The target is a DUF3253 domain-containing protein from an unclassified Salinisphaera, possibly a single domain of it: MSRLEDADPIIAAIRRLTGSRGPDRTCCPSEVARRVAADDWRSAMSAVRAAAVTLACRGEIDICRGGLTLDPEAPLRGPIRLRRRGC

The starting binder is a nanobody (VHH): QVQLQESGGGLVQAGGSLRLSCAASGRIDEILIMGWYRQAPGKERELVATIMSGGRTKYADSVRGRFTIARDNAKNTVYLQMNSLNPEDTAVYYCNALIYDRSTLTREDYWGQGTQVTVSS

Predicted starting complex, target first:
Amino acid sequence: MSRLEDADPIIAAIRRLTGSRGPDRTCCPSEVARRVAADDWRSAMSAVRAAAVTLACRGEIDICRGGLTLDPEAPLRGPIRLRRRGC
Amino acid sequence: QVQLQESGGGLVQAGGSLRLSCAASGRIDEILIMGWYRQAPGKERELVATIMSGGRTKYADSVRGRFTIARDNAKNTVYLQMNSLNPEDTAVYYCNALIYDRSTLTREDYWGQGTQVTVSS
Repeated sequence: MSRLEDADPIIAAIRRLTGSRGPDRTCCPSEVARRVAADDWRSAMSAVRAAAVTLACRGEIDICRGGLTLDPEAPLRGPIRLRRRGC
Repeated sequence: QVQLQESGGGLVQAGGSLRLSCAASGRIDEILIMGWYRQAPGKERELVATIMSGGRTKYADSVRGRFTIARDNAKNTVYLQMNSLNPEDTAVYYCNALIYDRSTLTREDYWGQGTQVTVSS
């Protein structure tokens, strides 16, 4: 089975940025988008947010706003931050 | 391409128990979220309980402590154990699954046809 995820630079970038920041710091979706799409980063934003939802459901990261962890199954409107799931 | 099949509904007296099951079949890469919603006559559909692939659960306040959700990933099946049922739990219960397709990197919601739960006083 061909798995586009195995080569997905967005998932890899989320894992790398949240991993390097650790559970106490966050990154924003635009940081991820800029790493994978450079000047065309705005076009990648919806894909970054979608990938973040997938990783949050798996328990790899948290999606946050204003210090609160958001529920990935609820609609995610407005600005968000991504953070490695800590212990 | 994906079908959700509910079972286990029926008529039960207040204070009784029922166990709902929902099996997903078809082309399934990963079920990110699976769970149950319900709709009583004249009301909006509401969340009852969900469970994520990482194991985190969520319950409506009205069912917390009485209902328990669990999933069997090998069977792509979710269960809802409903205890201490009361007439206000009467509704059509719908299974829902958010399924991730790794080949296209898309996520899509699927819904079952619903199963009736009726709690008599």

Residues are numbered sequentially along each chain, not by an antibody scheme. The site comprises a target helix bearing A50, T54, C57 and R58, a loop bearing D71, P72 and E73, and the N-terminal stretch around E5. The binder's CDR1 and CDR2 gather around the target's C57, while CDR3 reaches the helix and the N-terminal stretch. All structures and effects on binding here come from computation, not experiment. Each candidate carries mutations of the best binder so far, called the parent.

The binder with R107S is predicted to be a weaker hit than the parent. In CDR3, R107 lies against the target's A50 and hydrogen-bonds to its backbone and to T54. Serine, probably too short to reach, makes no steady contact, and the binder's Y100 and R102 lose packing too.

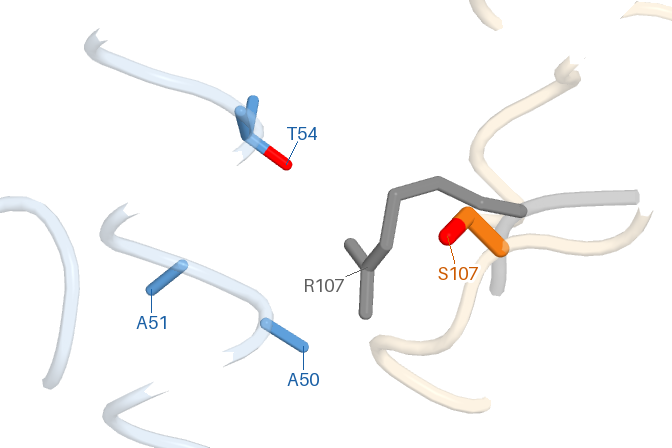
R107S near the target's A50, A51 and T54, with the old side chain gray, the new one orange and target residues blue. Dashes in these pictures mark polar contacts in a single prediction; the text follows the consensus of the predictions, so the two can differ.

Next to the parent, the L32I/R102K/L105D variant is predicted to bind far worse. No reliable pose emerges. In the parent, L32 covers the target's T54 and C57, R102 forms a salt bridge with its E5, and L105 rests on its L4, E5 and D8. An aspartate may be repelled by those acids, though the mutations cannot be judged separately.

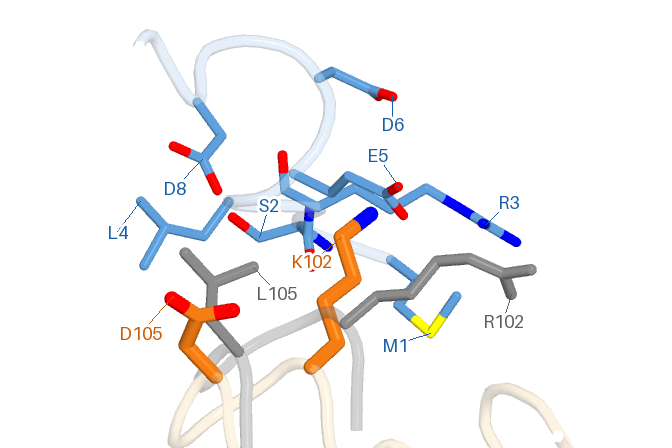
R102K and L105D laid onto the parent's pose, by the target's M1 through D6 and D8.

E30Y/I33Q/R102Y gives a far worse predicted binder. It cannot be placed with confidence. The tyrosines remove the charges that pair with the target's R58 and E5, and glutamine puts a polar group where CDR1's I33 packs against the target's C57 and E73.

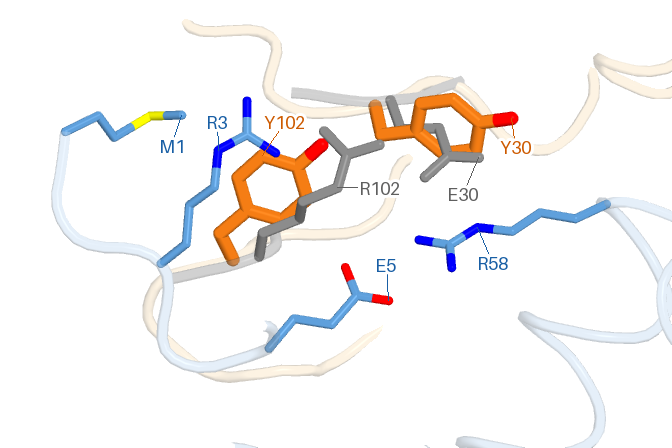
R102Y and E30Y laid onto the parent's pose, near the target's R3, E5 and R58.

The binder with L98K is a stronger predicted hit and becomes the parent. Neither side chain at this CDR3 position touches the target steadily, so direct contacts do not explain the gain. Elsewhere, the binder's R102 no longer sits near the like charge of the target's R58, while M52 and Y100 lose some packing. A longer-range attraction between the lysine and the target's E73 is one possibility.

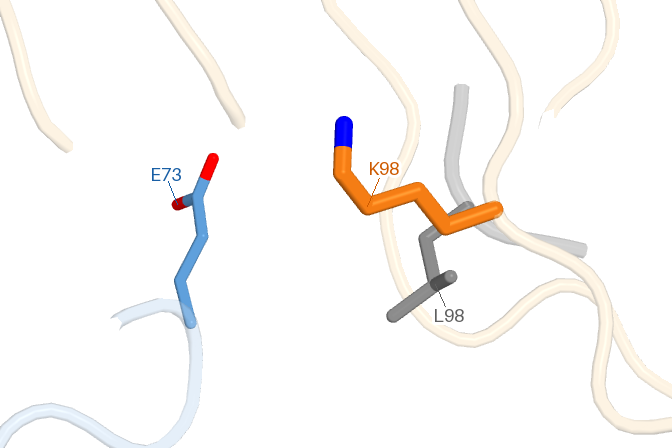
L98K and the target's E73.

Against this new parent, E30S/Y100L/R102P is expected to bind far worse. The pose shifts, and although L100 meets the target's A50, neither S30 nor P102 holds a contact. The lost salt bridge to the target's R58 may matter, as may proline's restriction of the CDR3 backbone.

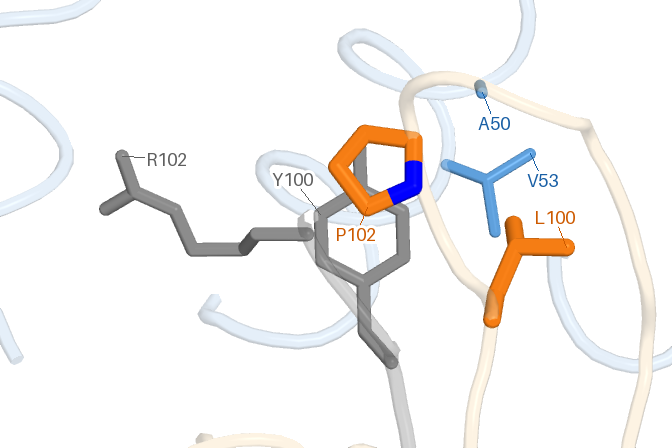
R102P and Y100L near the target's A50 and V53, with the parent laid onto the new pose.

E30W/I33H/R102Y yields a far worse binder in the model. Its placement is uncertain. R102 only grazes the target's L4 in this parent, so the cost may lie in the added bulk, the lost pairing with the target's R58, or the replacement of nonpolar I33 beside its C57.

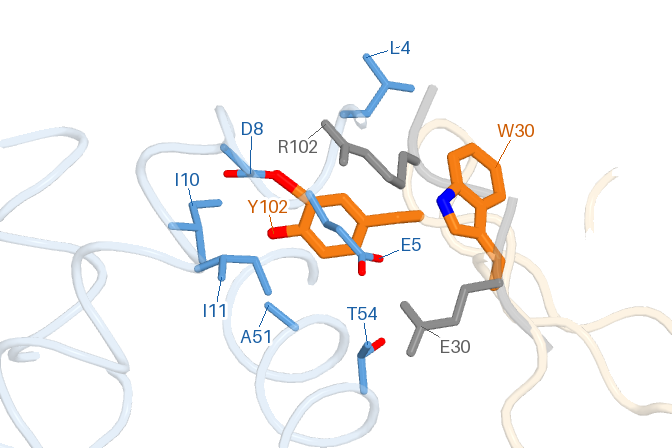
R102Y and E30W among target residues including L4, E5, D8 and T54.

The binder with I33R/M52I/S53L is predicted to be a far weaker hit. The pose moves, and R33 and K98 form salt bridges with the target's E73, displacing the binder's T50 and K58 as its partners. Meanwhile position 33 leaves the target's C57, position 52 leaves its P72, and leucine cannot make the hydrogen bond from S53 to the C57 backbone. New charge pairs apparently do not make up for this looser fit.

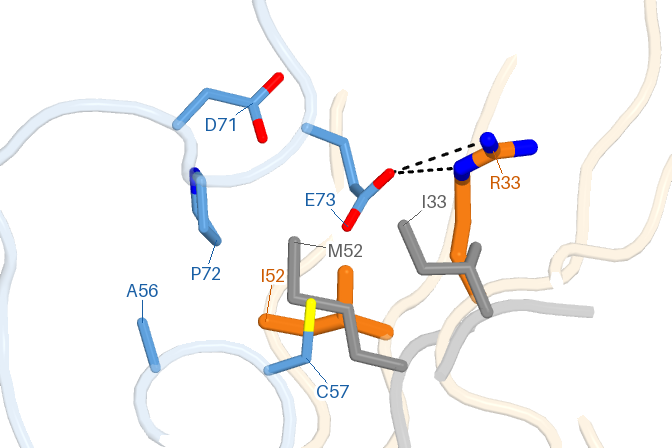
M52I and I33R beside the target's C57, D71, P72 and E73.

Compared with the parent, S53R/R102Q/R107N is modelled as binding far worse. No dependable pose is found. Both replaced arginines touch the target only lightly, which casts suspicion on CDR2, where a long cation replaces the small serine bonded to the target's C57 backbone.

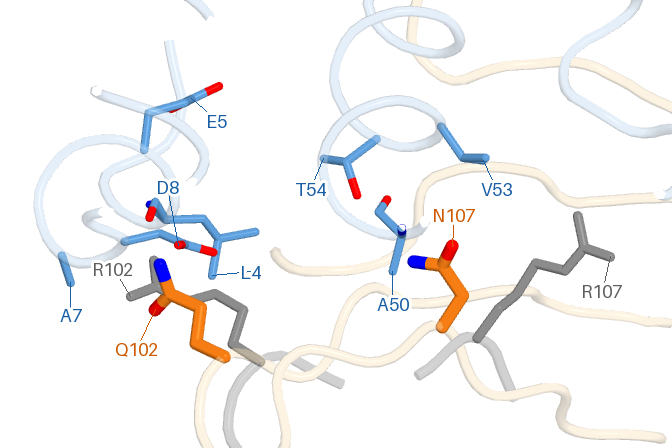
R102Q and R107N near target residues including E5, D8, A50 and T54.

D29L/E30Q/R56K makes a far worse predicted binder. It has no well-defined pose. D29 merely brushes the target's S2, but glutamine forfeits the charge pairing of E30 with the target's R58, and lysine retains a positive charge where R56 faces the target's R85.

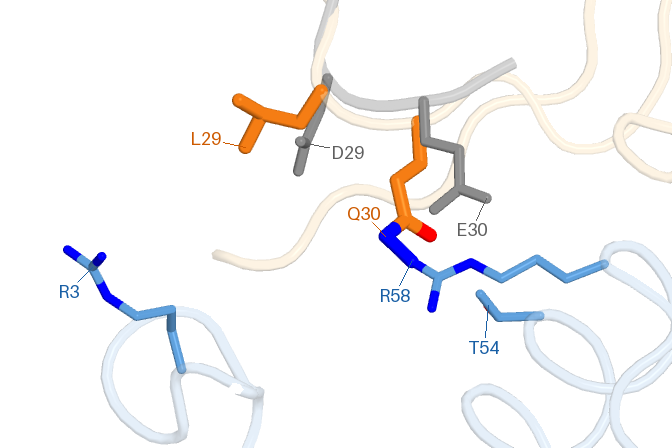
E30Q and D29L near the target's R3, T54 and R58.

The binder with S53Y/R56Y/R107N is a weaker hit by prediction. It docks differently. Y53 leaves the target's C57 for a patch including D8, I11 and A50, Y56 lies on the target's T54 and R58, and N107 hydrogen-bonds to its R49 and L76. These contacts belong to another binding mode and say little about improving the existing one.

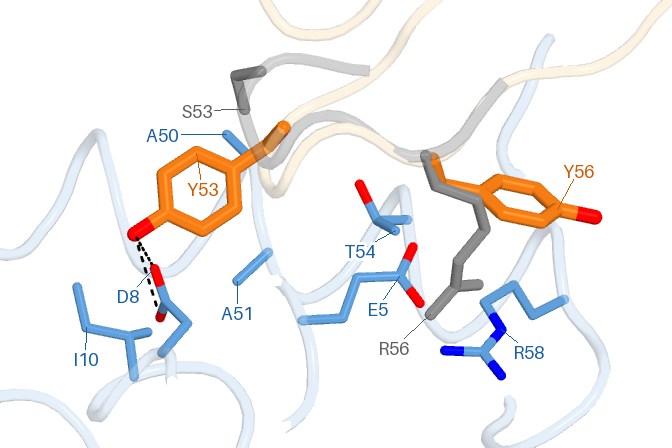
S53Y and R56Y near the target's D8, A50, T54 and R58, with the parent laid onto the new pose.

Next to the parent, E30D/Y100L/R107F is predicted to bind better, and all three mutations are carried forward. L100 packs against the target's A50 and V53, and F107 against its V53 and E73, where the old residues made only glancing contacts. D30 keeps the salt bridge to the target's R58, though it lies near the like-charged E5. The binder's T50 lets go of the target's E73, which now pairs with K98. Covering the nonpolar helix face plausibly helps, but the credit belongs to the set.

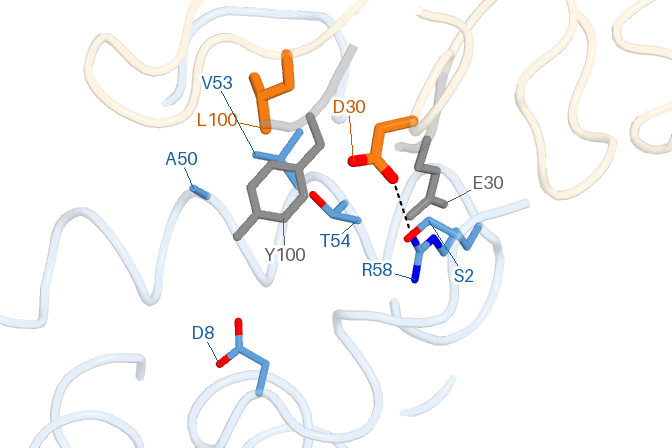
E30D and Y100L with the target's A50, V53, T54 and R58.

I33L/G54R/L100Y gives a far worse binder in the computation. It finds no convincing pose. The binder's G54 makes a backbone hydrogen bond with the target's C57, an approach that may leave no room for arginine. The flanking packing by I33 and the new helix contact by L100 are altered too.

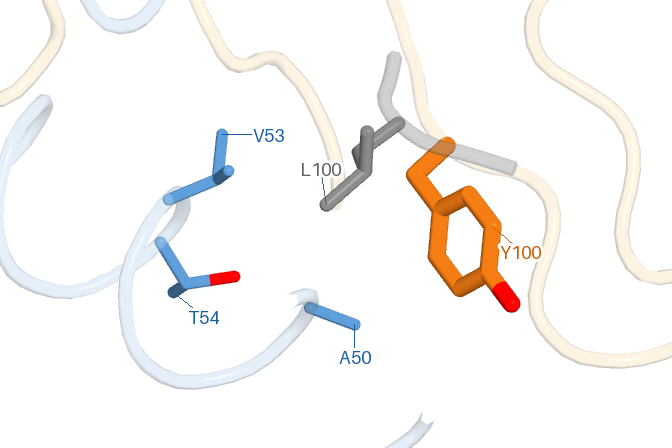
L100Y laid onto the parent's pose, by the target's A50, V53 and T54.

The binder with D29G/D30A/L100F is expected to be a weaker hit. Phenylalanine preserves the packing on the target's A50 and V53, but G29 and A30 give up the contacts with its S2 and R58, and the binder's L105 slips off the target's R49. The loss may therefore come from CDR1 or from a bulkier fit in CDR3.

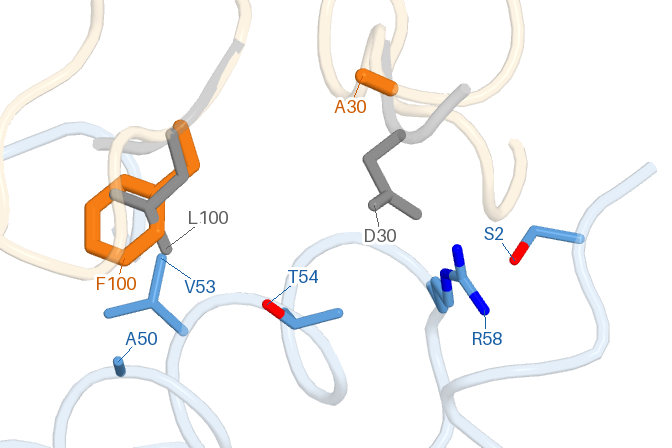
L100F and D30A with the target's S2, A50, V53 and R58.

Relative to the parent, D30N/R102I/F107L is predicted to bind far worse. N30 loses the salt bridge to the target's R58. I102 still touches the target's A50 but lacks the hydrogen bond that R102 now makes to T54. L107 reaches the target's E73 but not V53, and the binder's K98 parts from E73.

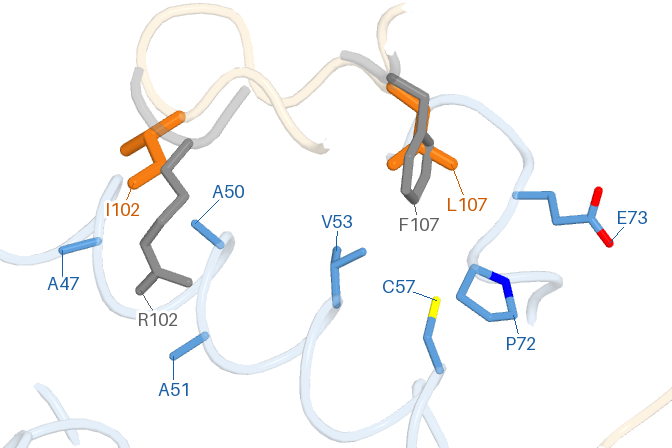
R102I and F107L near the target's A50, V53 and E73.

D29N/L32G/F107Y produces a far worse predicted binder. Glycine strips away most of L32's cover over the target's T54 and C57, while N29 hardly touches the target. Y107 hydrogen-bonds to the target's P72 backbone but leaves V53, and the K98 salt bridge breaks. The added polar bond seems a poor exchange for the packing lost.

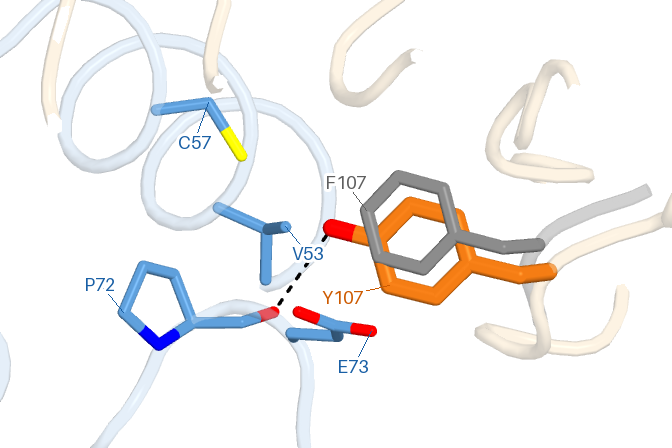
F107Y beside the target's V53, C57, P72 and E73.

The binder with S103V is predicted to be a hit comparable to the parent, which is retained. Either side chain only skims the target's S46, consistent with a peripheral CDR3 position.

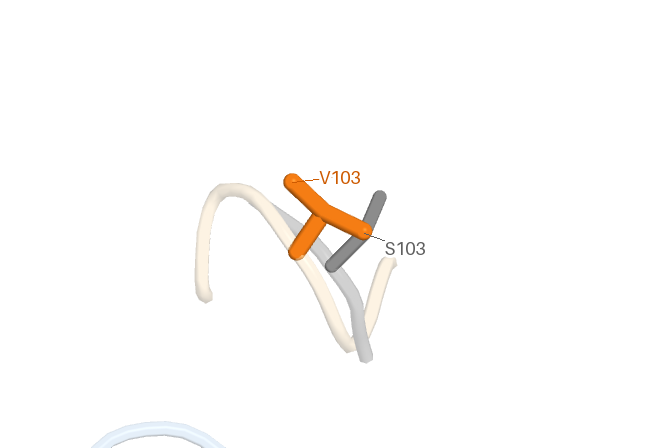
S103V, with no target residue close enough to be drawn.

Next to the parent, K98R/L105V/F107H is modelled as binding worse. R98 keeps the salt bridge to the target's E73, and V105 still lies on its R49 and A50, adding S46. H107, like tyrosine, bonds to the target's P72 backbone and leaves V53 uncovered. That is a plausible cost, although D30 also loses the target's R58.

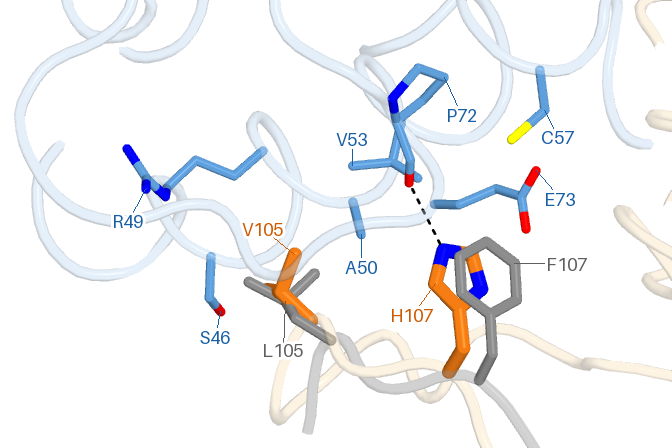
L105V and F107H near the target's R49, A50, V53, P72 and E73.

F107V makes a far worse predicted binder. Valine holds no steady contact, the pose shifts, and the binder's K98 separates from the target's E73. This single mutation shows the value of F107 in this parent. Hydrophobicity alone appears insufficient: the side chain probably has to span the gap between the target's V53 and E73.

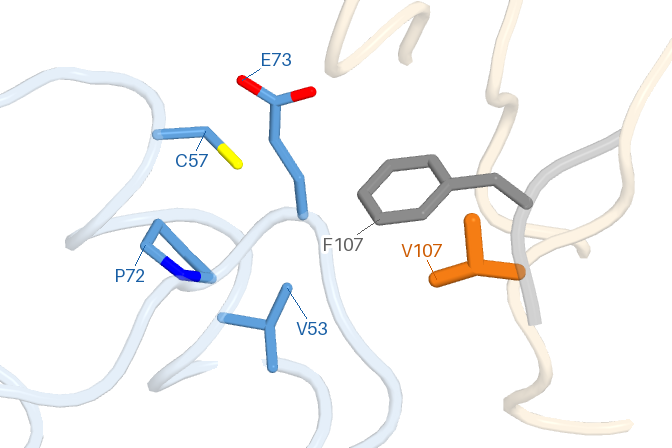
F107V with the target's V53, C57, P72 and E73.

The binder with R56D/D101N/D109S is a stronger predicted hit and replaces the parent. In CDR2, R56 only brushes the target's L70 and P72, whereas D56 forms a salt bridge with its R85. Positions 101 and 109 make no steady contact before or after, and D30 loses its pairing with the target's R58. The charge reversal is the most visible explanation, but removing two acids from CDR3 may also contribute.

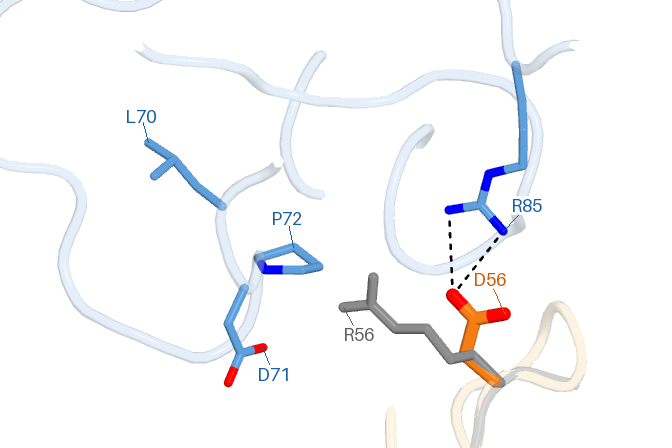
R56D beside the target's L70, D71, P72 and R85.

The best design overall carries E30D/R56D/L98K/Y100L/D101N/R107F/D109S. It is predicted to bind far better than the start, with a confidently modelled interface: QVQLQESGGGLVQAGGSLRLSCAASGRIDDILIMGWYRQAPGKERELVATIMSGGDTKYADSVRGRFTIARDNAKNTVYLQMNSLNPEDTAVYYCNAKILNRSTLTFESYWGQGTQVTVSS

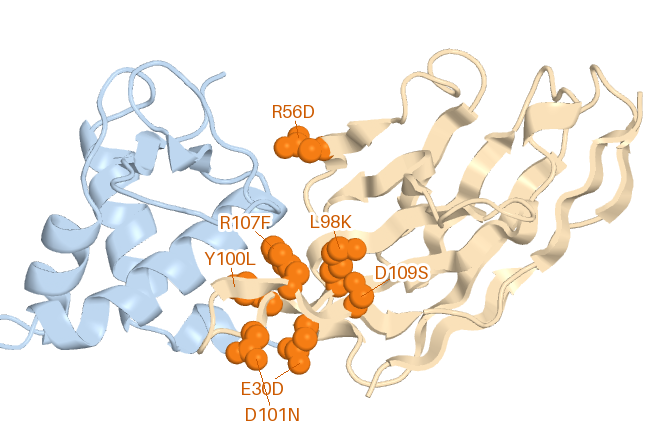
The final complex, with the target pale blue, the binder pale orange and side chains that differ from the start as orange spheres.

The predictions favor a binder that fits closely around the target's C57, with nonpolar L32, I33 and M52 packing against it and small S53 and G54 hydrogen-bonding to its backbone. On the target's A50 and V53 they favor hydrophobic CDR3 residues: L100, supported by L105, and above all F107, which spans from helix to loop.

Around this core, the favored charges complement the target's. The binder's K98 pairs with the target's E73, K58 with D71 and E73, D56 with R85, and R102 with D8. An acid at binder position 30 is present in every parent, although its salt bridge to the target's R58 does not persist, and position 103 tolerates valine. The predictions argue against shrinking position 107 and, less certainly because those mutations come in groups, against polar rings there, bulky residues at 53 and 54, or loss of the nonpolar side chains at 32 and 33.